# Mutating a nanobody against a GLUG domain-containing protein

The target is a GLUG domain-containing protein from Bacillales: MNKDQNNISSIGGLVGKLNGGKIVNCSVEGTININGSATNVGSLVGSMDGGEIENSTANMKITILEDSVFSELKIVLEQINKVSERQDLIRLVDDMENSVGKPSFKEKYIAFVSNASAHSTLLSPFFSKLIEYIS

The starting nanobody, numbered sequentially along its chain: QVQLQESGGGLVQPGGSLRLSCAASGLTFSGHKVSWYRQAPGKERELVATTSTDGSSTQYADSVKGRFTISRDNAKNTVSLQMNSLKPEDTAVYYCNLLDLRGYLLNDYWGQGTQVTVSS

Predicted starting complex, target first:
Amino acid sequence: MNKDQNNISSIGGLVGKLNGGKIVNCSVEGTININGSATNVGSLVGSMDGGEIENSTANMKITILEDSVFSELKIVLEQINKVSERQDLIRLVDDMENSVGKPSFKEKYIAFVSNASAHSTLLSPFFSKLIEYIS
Amino acid sequence: QVQLQESGGGLVQPGGSLRLSCAASGLTFSGHKVSWYRQAPGKERELVATTSTDGSSTQYADSVKGRFTISRDNAKNTVSLQMNSLKPEDTAVYYCNLLDLRGYLLNDYWGQGTQVTVSS
């Protein structure tokens, strides 16, 4: 099964791919979060096979999100409506992630699931993956 | 009820080999994370070797890499630890551990341990 079929070939803050024409007197500012694969990433233009860029600026923060059980788990936790509960659970996920490779991981897992038990159906895909880090 | 039983320990000279076995009743090893731990007198229990829940990967403590091999026999419902090139510092009680996950609830099961003594 190939889960990487959602390919993003070109990403730019203003234009993904420029094959001709002009970008003149443009400004772009913001954040690009890439979750998945991308071939060409740029603050203003992702890829350029022709055209012109004149008097234009980009002030972009580009973040490449690594696929990990912890990042996926935090994305799913955003479905929890109660802000304080969501924030507490995300902190506990960070505690687990920071404990990877340490004996304390088991303690952090137990703390997480104790606080997340009301959401066990939502979180069920993650428990078997998480226990693989216990040593 | 789940029970784990270790066997195969004994006295061996440095450079020798032993094969430990862990048999389970009440639960299969298939689908579970299984580990060998050891505890020497006056020391904390430490991880020796582990298998992943699907059996696709193994991990070893640095002190035993290249000398010890963990393996699983699903037909006999046993997990084994082949210990080669044994050293006096391998002397310990060896414990089999099974992590059983039911939903989010984690259950530890431990055997009673088997003594390994490496002495000239």
């Amino acid at each position: 099964m190939n889960k990487d079929q959602n390919n993003i070939s070109s990403i730019g803050g203003l234009v993904g791919k420029l094959n001709g024409g002009k970008i003149v007197n443009c400004s772009v500012e913001g954040t690009i979060n890439i979750n998945g694969s991308a071939t060409n990433v740029g603050s203003l233009v992702g890829s350029m096979d022709g055209g012109e860029i004149e008097n234009s600026t980009a002030n972009m923060k580009i973040t490449i999100l690594e696929d990990s059980v912890f990042s996926e788990l935090k994305i799913v936790l955003e479905q929890i409506n109660k802000v304080s509960e969501r924030q507490d659970l995300i902190r506990l996920v960070d505690d687990m992630e920071n404990s990877v490779g340490k004996p304390s991981f088991k303690e952090k897992y137990i703390a997480f699931v104790s606080n997340a038990s009301a959401h066990s159906t939502l979180l069920s895909p993650f428990f078997s993956k998480l226990i693989e880090y216990i040593s | 009820q789940v029970q784990l039983q270790e066997s195969g320990g004994g006295l061996v000279q440095p450079g020798g080999s032993l094969r430990l076995s862990c048999a389970a009743s009440g639960l299969t090893f298939s689908g579970h994370k299984v580990s060998w731990y050891r505890q020497a007198p006056g020391k904390e229990r430490e991880l020796v070797a582990t298998t992943s829940t699907d059996g696709s990967s193994t991990q070893y403590a640095d002190s035993v890499k290249g000398r010890f091999t963990i393996s699983r026999d699903n037909a006999k419902n046993t997990v084994s630890l082949q210990m080669n090139s044994l050293k006096p510092e391998d002397t310990a009680v060896y414990y089999c551990n099974l992590l059983d996950l039911r939903g989010y609830l984690l259950n530890d099961y431990w055997g009673q341990g088997t003594q390994v003594t490496v002495s000239s």

All structures and binding outcomes here come from predicted complexes and are computed, not measured.

## Step 1: H32R+D108E

Looking at H32R+D108E, the predicted binding verdict is favorable. In CDR3, the longer E108 keeps the salt bridge that aspartate makes with target K106, while CDR1 position 32 has no stable contact before or after. Binder K33 trades its salt bridge with target E132 for a hydrogen bond to the target's I131 backbone. The gain cannot be assigned to either mutation, and both enter the working design.

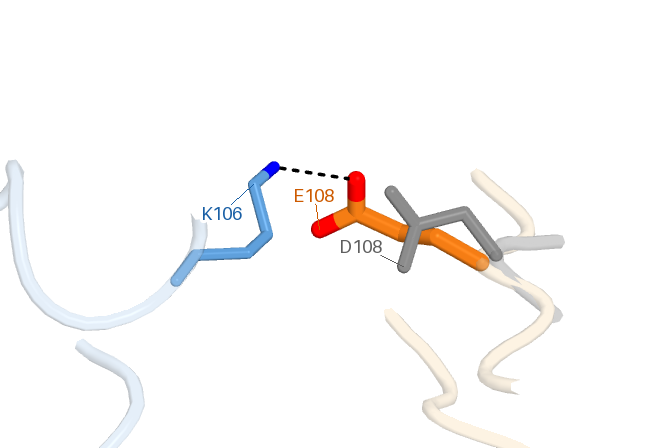
D108E beside target K106, with the old side chain gray, the new one orange and the target residue blue. Here and below, any dashes link polar atoms that lie close in one sampled model; the discussion ignores those that don't recur across predictions.

## Step 2: K33V+Y104S

Computationally, the binder carrying K33V+Y104S binds far less favorably than the working design, with no reliable placement. Beforehand, K33 in CDR1 hydrogen-bonds to the backbone of target I131, E132 and I134. Y104 in CDR3 makes a backbone hydrogen bond to target Y109 and lies against V113, S117, S120 and F127. Losing the amine, the ring or both may be responsible.

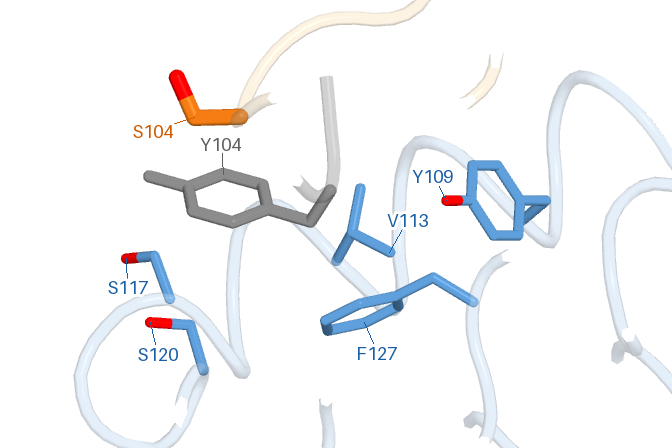
Y104S laid onto the earlier pose, with target Y109, V113, S117, S120 and F127.

## Step 3: F29V+K33V

The F29V+K33V variant's affinity is estimated to be far lower than the working design's, and no convincing complex emerges. Valine cannot make the side-chain hydrogen bonds of binder K33. F29 has no persistent target contact, but shrinking it could unsettle CDR1, so the cause stays open.

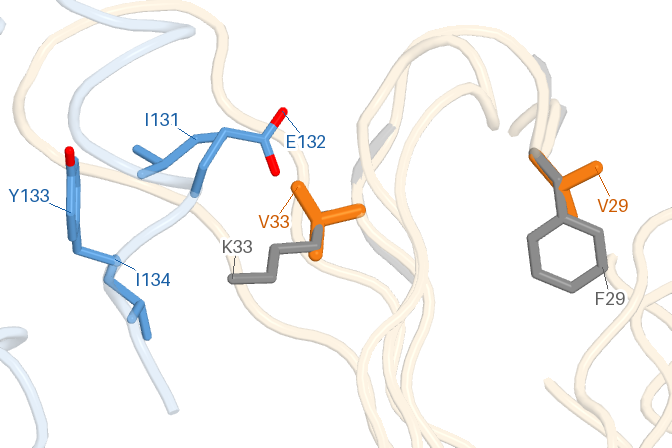
F29V+K33V laid onto the earlier pose, near target I131, E132, Y133 and I134.

## Step 4: K33G+T53I

For K33G+T53I, the computed verdict is strongly unfavorable, and the binder's position is uncertain. T53 in CDR2 rests against target I131 and E132 and hydrogen-bonds to the latter. Isoleucine lacks its hydroxyl and glycine removes the side chain at binder position 33, plausibly loosening neighboring holds on one patch.

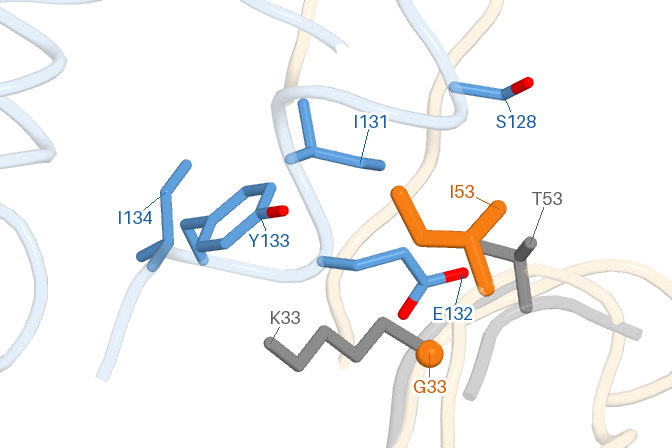
K33G+T53I laid onto the earlier pose, with target S128, I131, E132 and I134.

## Step 5: S52F+G103K

In the model, the S52F+G103K binder binds much worse than the working design and finds no dependable orientation. Originally, S52 in CDR2 only grazes target E132, and G103 in CDR3 brushes target F127. Such light contacts explain little, though added bulk or the loss of glycine's flexibility might distort the loops.

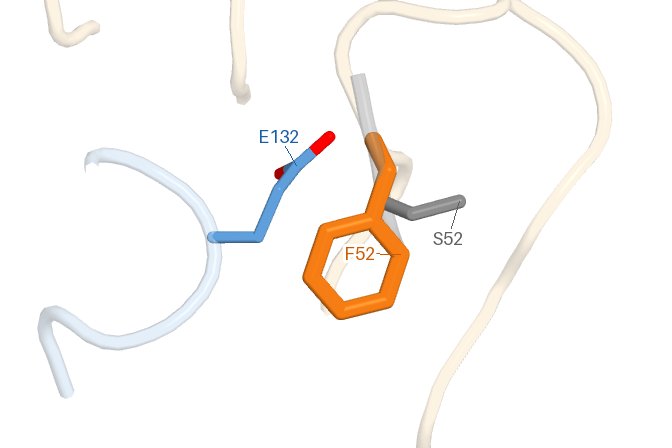
S52F beside target E132.

## Step 6: L101Y+L106P

Estimated affinity for L101Y+L106P falls far below the working design's, with no trustworthy pose. Both CDR3 leucines supply nonpolar contact: L101 with target F127, S128 and I131, and L106 with target K106, Y109 and I134. Tyrosine may be too large for its site, and proline may strain the loop backbone.

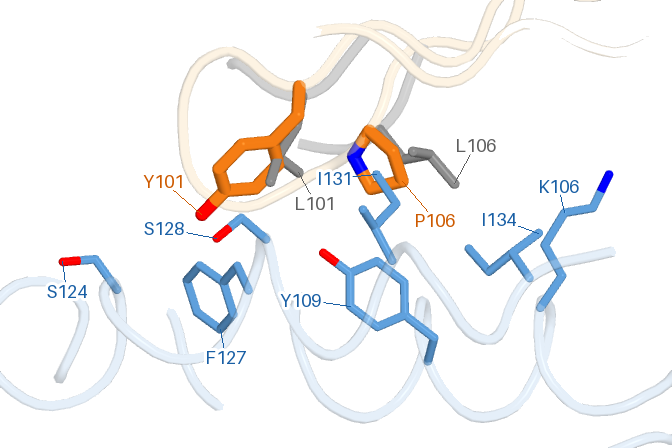
L101Y+L106P among target K106, Y109, F127, S128, I131 and I134.

## Step 7: D54H+Y104W

Looking at D54H+Y104W, the predicted verdict is unfavorable. Binder W104 still covers target V113, S117, S120 and F127, but the backbone hydrogen bond to target Y109 disappears, perhaps because the larger ring displaces the loop. In CDR2, position 54 goes from no stable contact to skimming target E132. The step 1 design remains the working design.

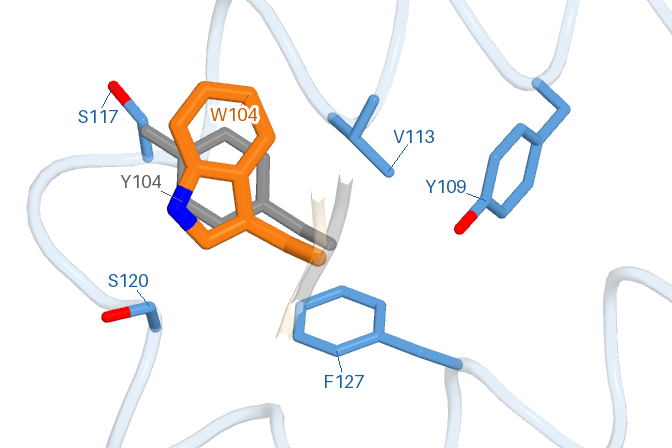
Y104W with target Y109, V113, S117, S120 and F127.

## Step 8: T51S+R102E

Computationally, the binder carrying T51S+R102E binds more favorably than the working design and replaces it. Neither CDR2 position 51 nor CDR3 position 102 consistently touches the target before or after, so contacts do not explain the gain. An indirect effect of loop shape or charge is possible.

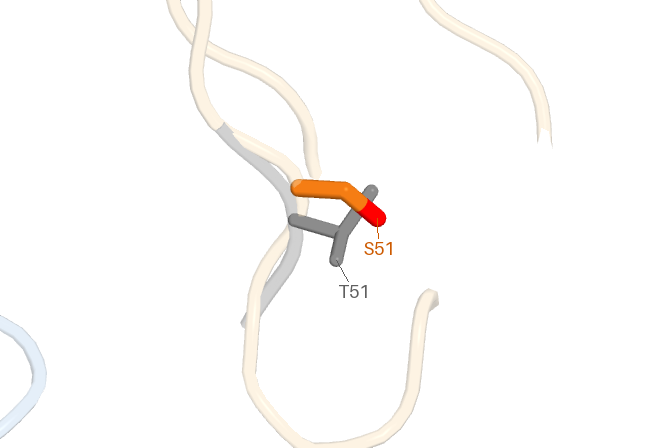
T51S, with no target residue close enough to draw.

## Step 9: L101K+L106I

The L101K+L106I variant's affinity is estimated to be far lower than the new working design's, and its placement is unresolved. Lysine brings a charge where binder L101 meets target F127, S128 and I131, probably a poor match for that largely nonpolar surface. Isoleucine keeps binder position 106 hydrophobic but branches closer to the backbone, which could alter its fit against target K106 and I134.

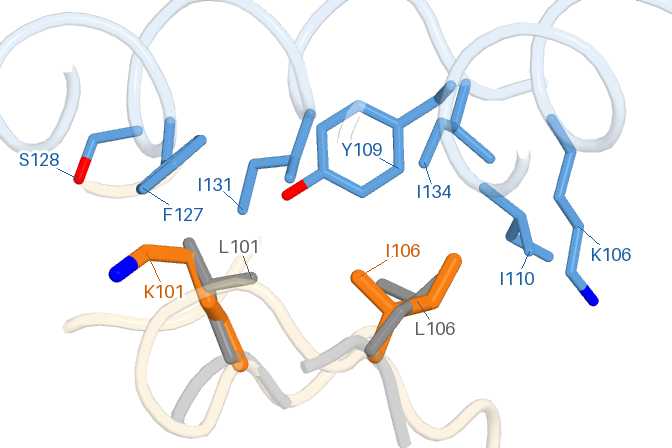
L101K+L106I with target K106, Y109, F127, S128, I131 and I134.

## Step 10: K33S+L99Y

For K33S+L99Y, the modelled verdict is strongly unfavorable, without a credible complex. Serine is probably too short to reach the target backbone as binder K33 does, and it offers little nonpolar surface in exchange. In CDR3, tyrosine may crowd the spot where L99 meets target I134.

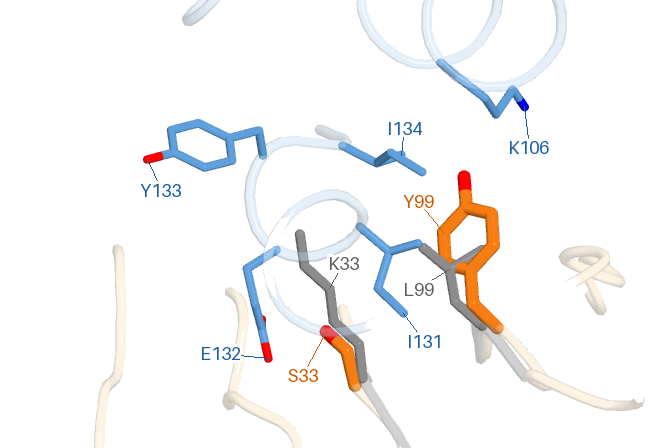
K33S+L99Y laid onto the earlier pose, with target K106, I131, E132 and I134.

## Step 11: S52F+Y104Q

The binder carrying S52F+Y104Q is computed to bind less favorably than the working design. Binder F52 leans on target E132, which serine hardly reaches. Binder Q104 keeps the backbone hydrogen bond to target Y109, adds one to the V113 backbone and still touches V113 and F127, but loses S117 and S120. The new contacts apparently do not make up for the ring's broader coverage.

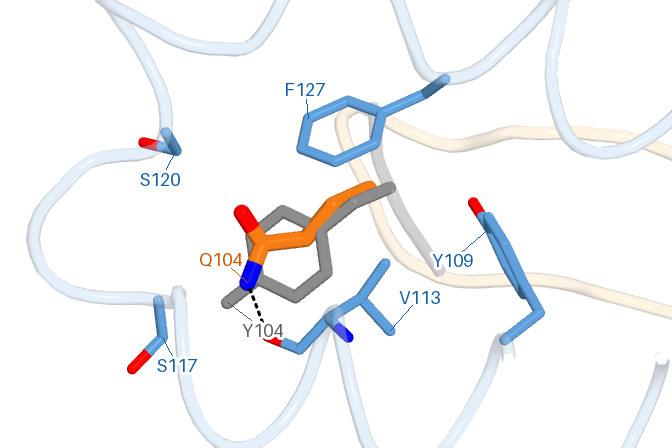
Y104Q with target Y109, V113, S117, S120 and F127.

## Step 12: K33Y+G103P

Predicted affinity for K33Y+G103P is far below the working design's, and no binding mode is well supported. Tyrosine is unlikely to reproduce the bonds from binder K33 to the backbone of target I131, E132 and I134. Proline may force an unsuitable CDR3 turn where glycine sits lightly against target F127.

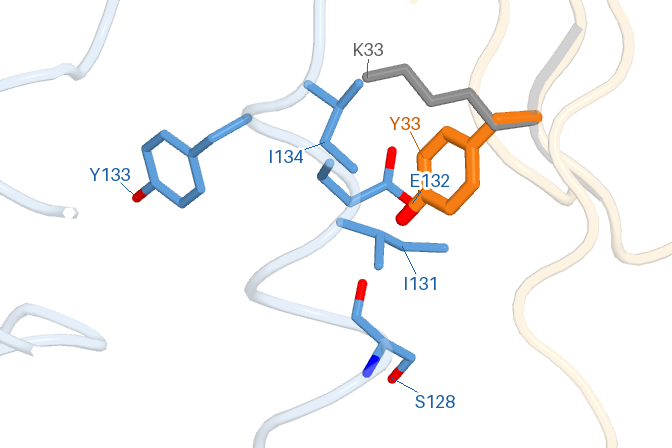
K33Y laid onto the earlier pose, with target S128, I131, E132 and I134.

## Step 13: K33V+D54S

Looking at K33V+D54S, the predicted verdict is favorable, and both mutations join the working design. Binder V33 replaces lysine's hydrogen bonds with nonpolar contact to target I131 and I134, while position 54 still has no lasting contact.

The pose shifts: binder S35 and Y37 now hydrogen-bond to target K106, and binder L47 meets target P103. Binder Y37 lets go of target S135, and T53 loses its backbone hydrogen bond to target E132. K33V also appears in the poor variants of steps 2 and 3, so its effect seems to depend on the surrounding sequence, or its earlier partners do the damage.

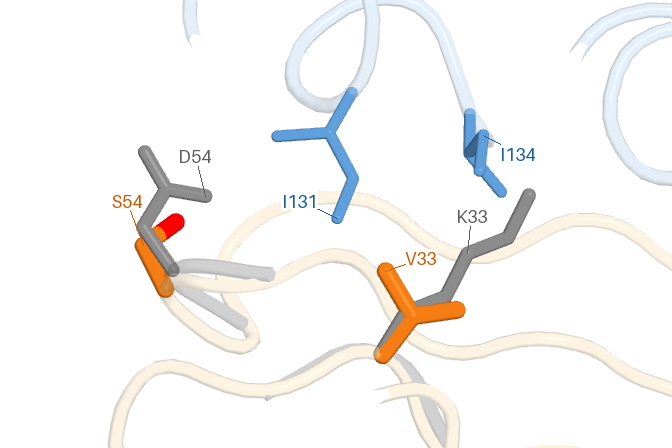
K33V+D54S with target I131 and I134, the old binder laid onto the new pose.

## Step 14: S57H+L99D

Computationally, the S57H+L99D binder binds far worse than the working design and cannot be placed reliably. Binder L99 now lies against target K106, Y109 and I110, where aspartate would probably bury a charge despite the nearby lysine. Histidine may also disrupt the hydrogen bonds between S57 in CDR2 and target S135.

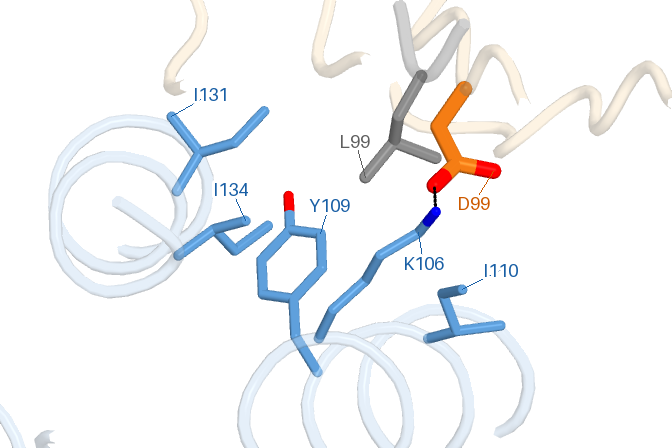
L99D with target K106, Y109, I110, I131 and I134.

## Step 15: T53I+L101G

The T53I+L101G variant's affinity is estimated to be far lower than the working design's. Binder I53 stays against target I131 and E132 but loses threonine's hydrogen bond to E132. Binder G101 gives up target F127 and S128 and merely brushes I131. Binder L99 moves from target I110 to I131, and Y104 from target S120 and F127 to S124, suggesting that CDR3 rearranges around the missing leucine.

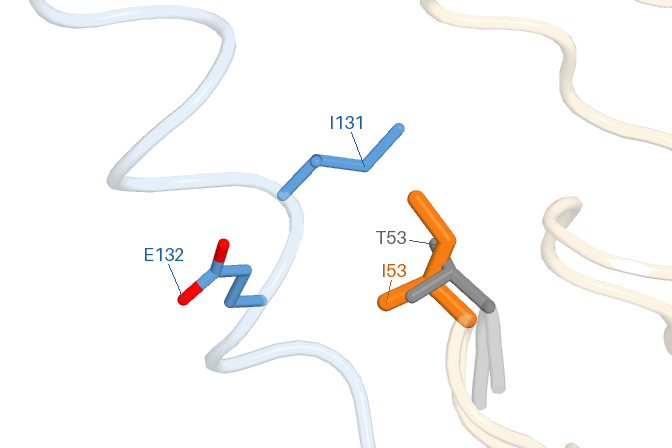
T53I beside target I131 and E132.

## The final design: H32R+K33V+T51S+D54S+R102E+D108E

The best design carries the mutations of steps 1, 8 and 13. It is predicted to bind far better than the start, with moderate confidence in its interface.

Its sequence: QVQLQESGGGLVQPGGSLRLSCAASGLTFSGRVVSWYRQAPGKERELVATSSTSGSSTQYADSVKGRFTISRDNAKNTVSLQMNSLKPEDTAVYYCNLLDLEGYLLNEYWGQGTQVTVSS

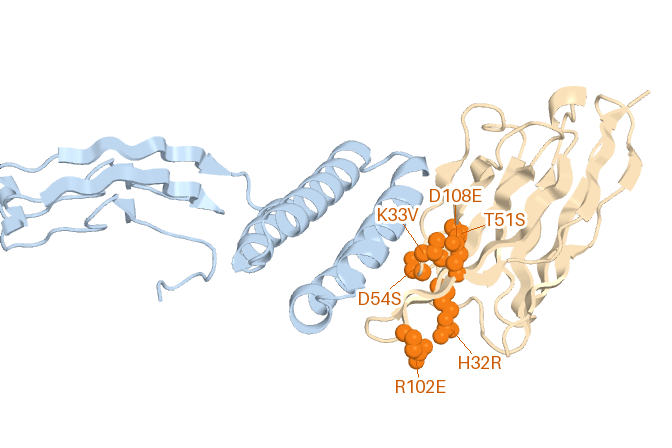
The final complex, with the target pale blue, the binder pale orange and the mutated side chains as orange spheres.

## What this target wants

The predictions favor hydrophobic CDR3 side chains across the target's helices: L99 and L106 against target Y109 and I110, L101 against F127 and S128, and Y104 against S120 and F127. In the final pose, a compact valine at binder position 33 suits target I131 and I134.

Polar groups complete the modelled interface. Binder T53 hydrogen-bonds to target E132, binder S35, Y37 and N97 to target K106, binder S57 and T58 to target S135, and binder Q59 to the target's G101 backbone.

The predictions disfavor charges or large size changes at binder positions 99 and 101, and replacement of T53, G103, Y104 or L106. Because every mutation is tested in a pair, these single-position preferences remain inferences.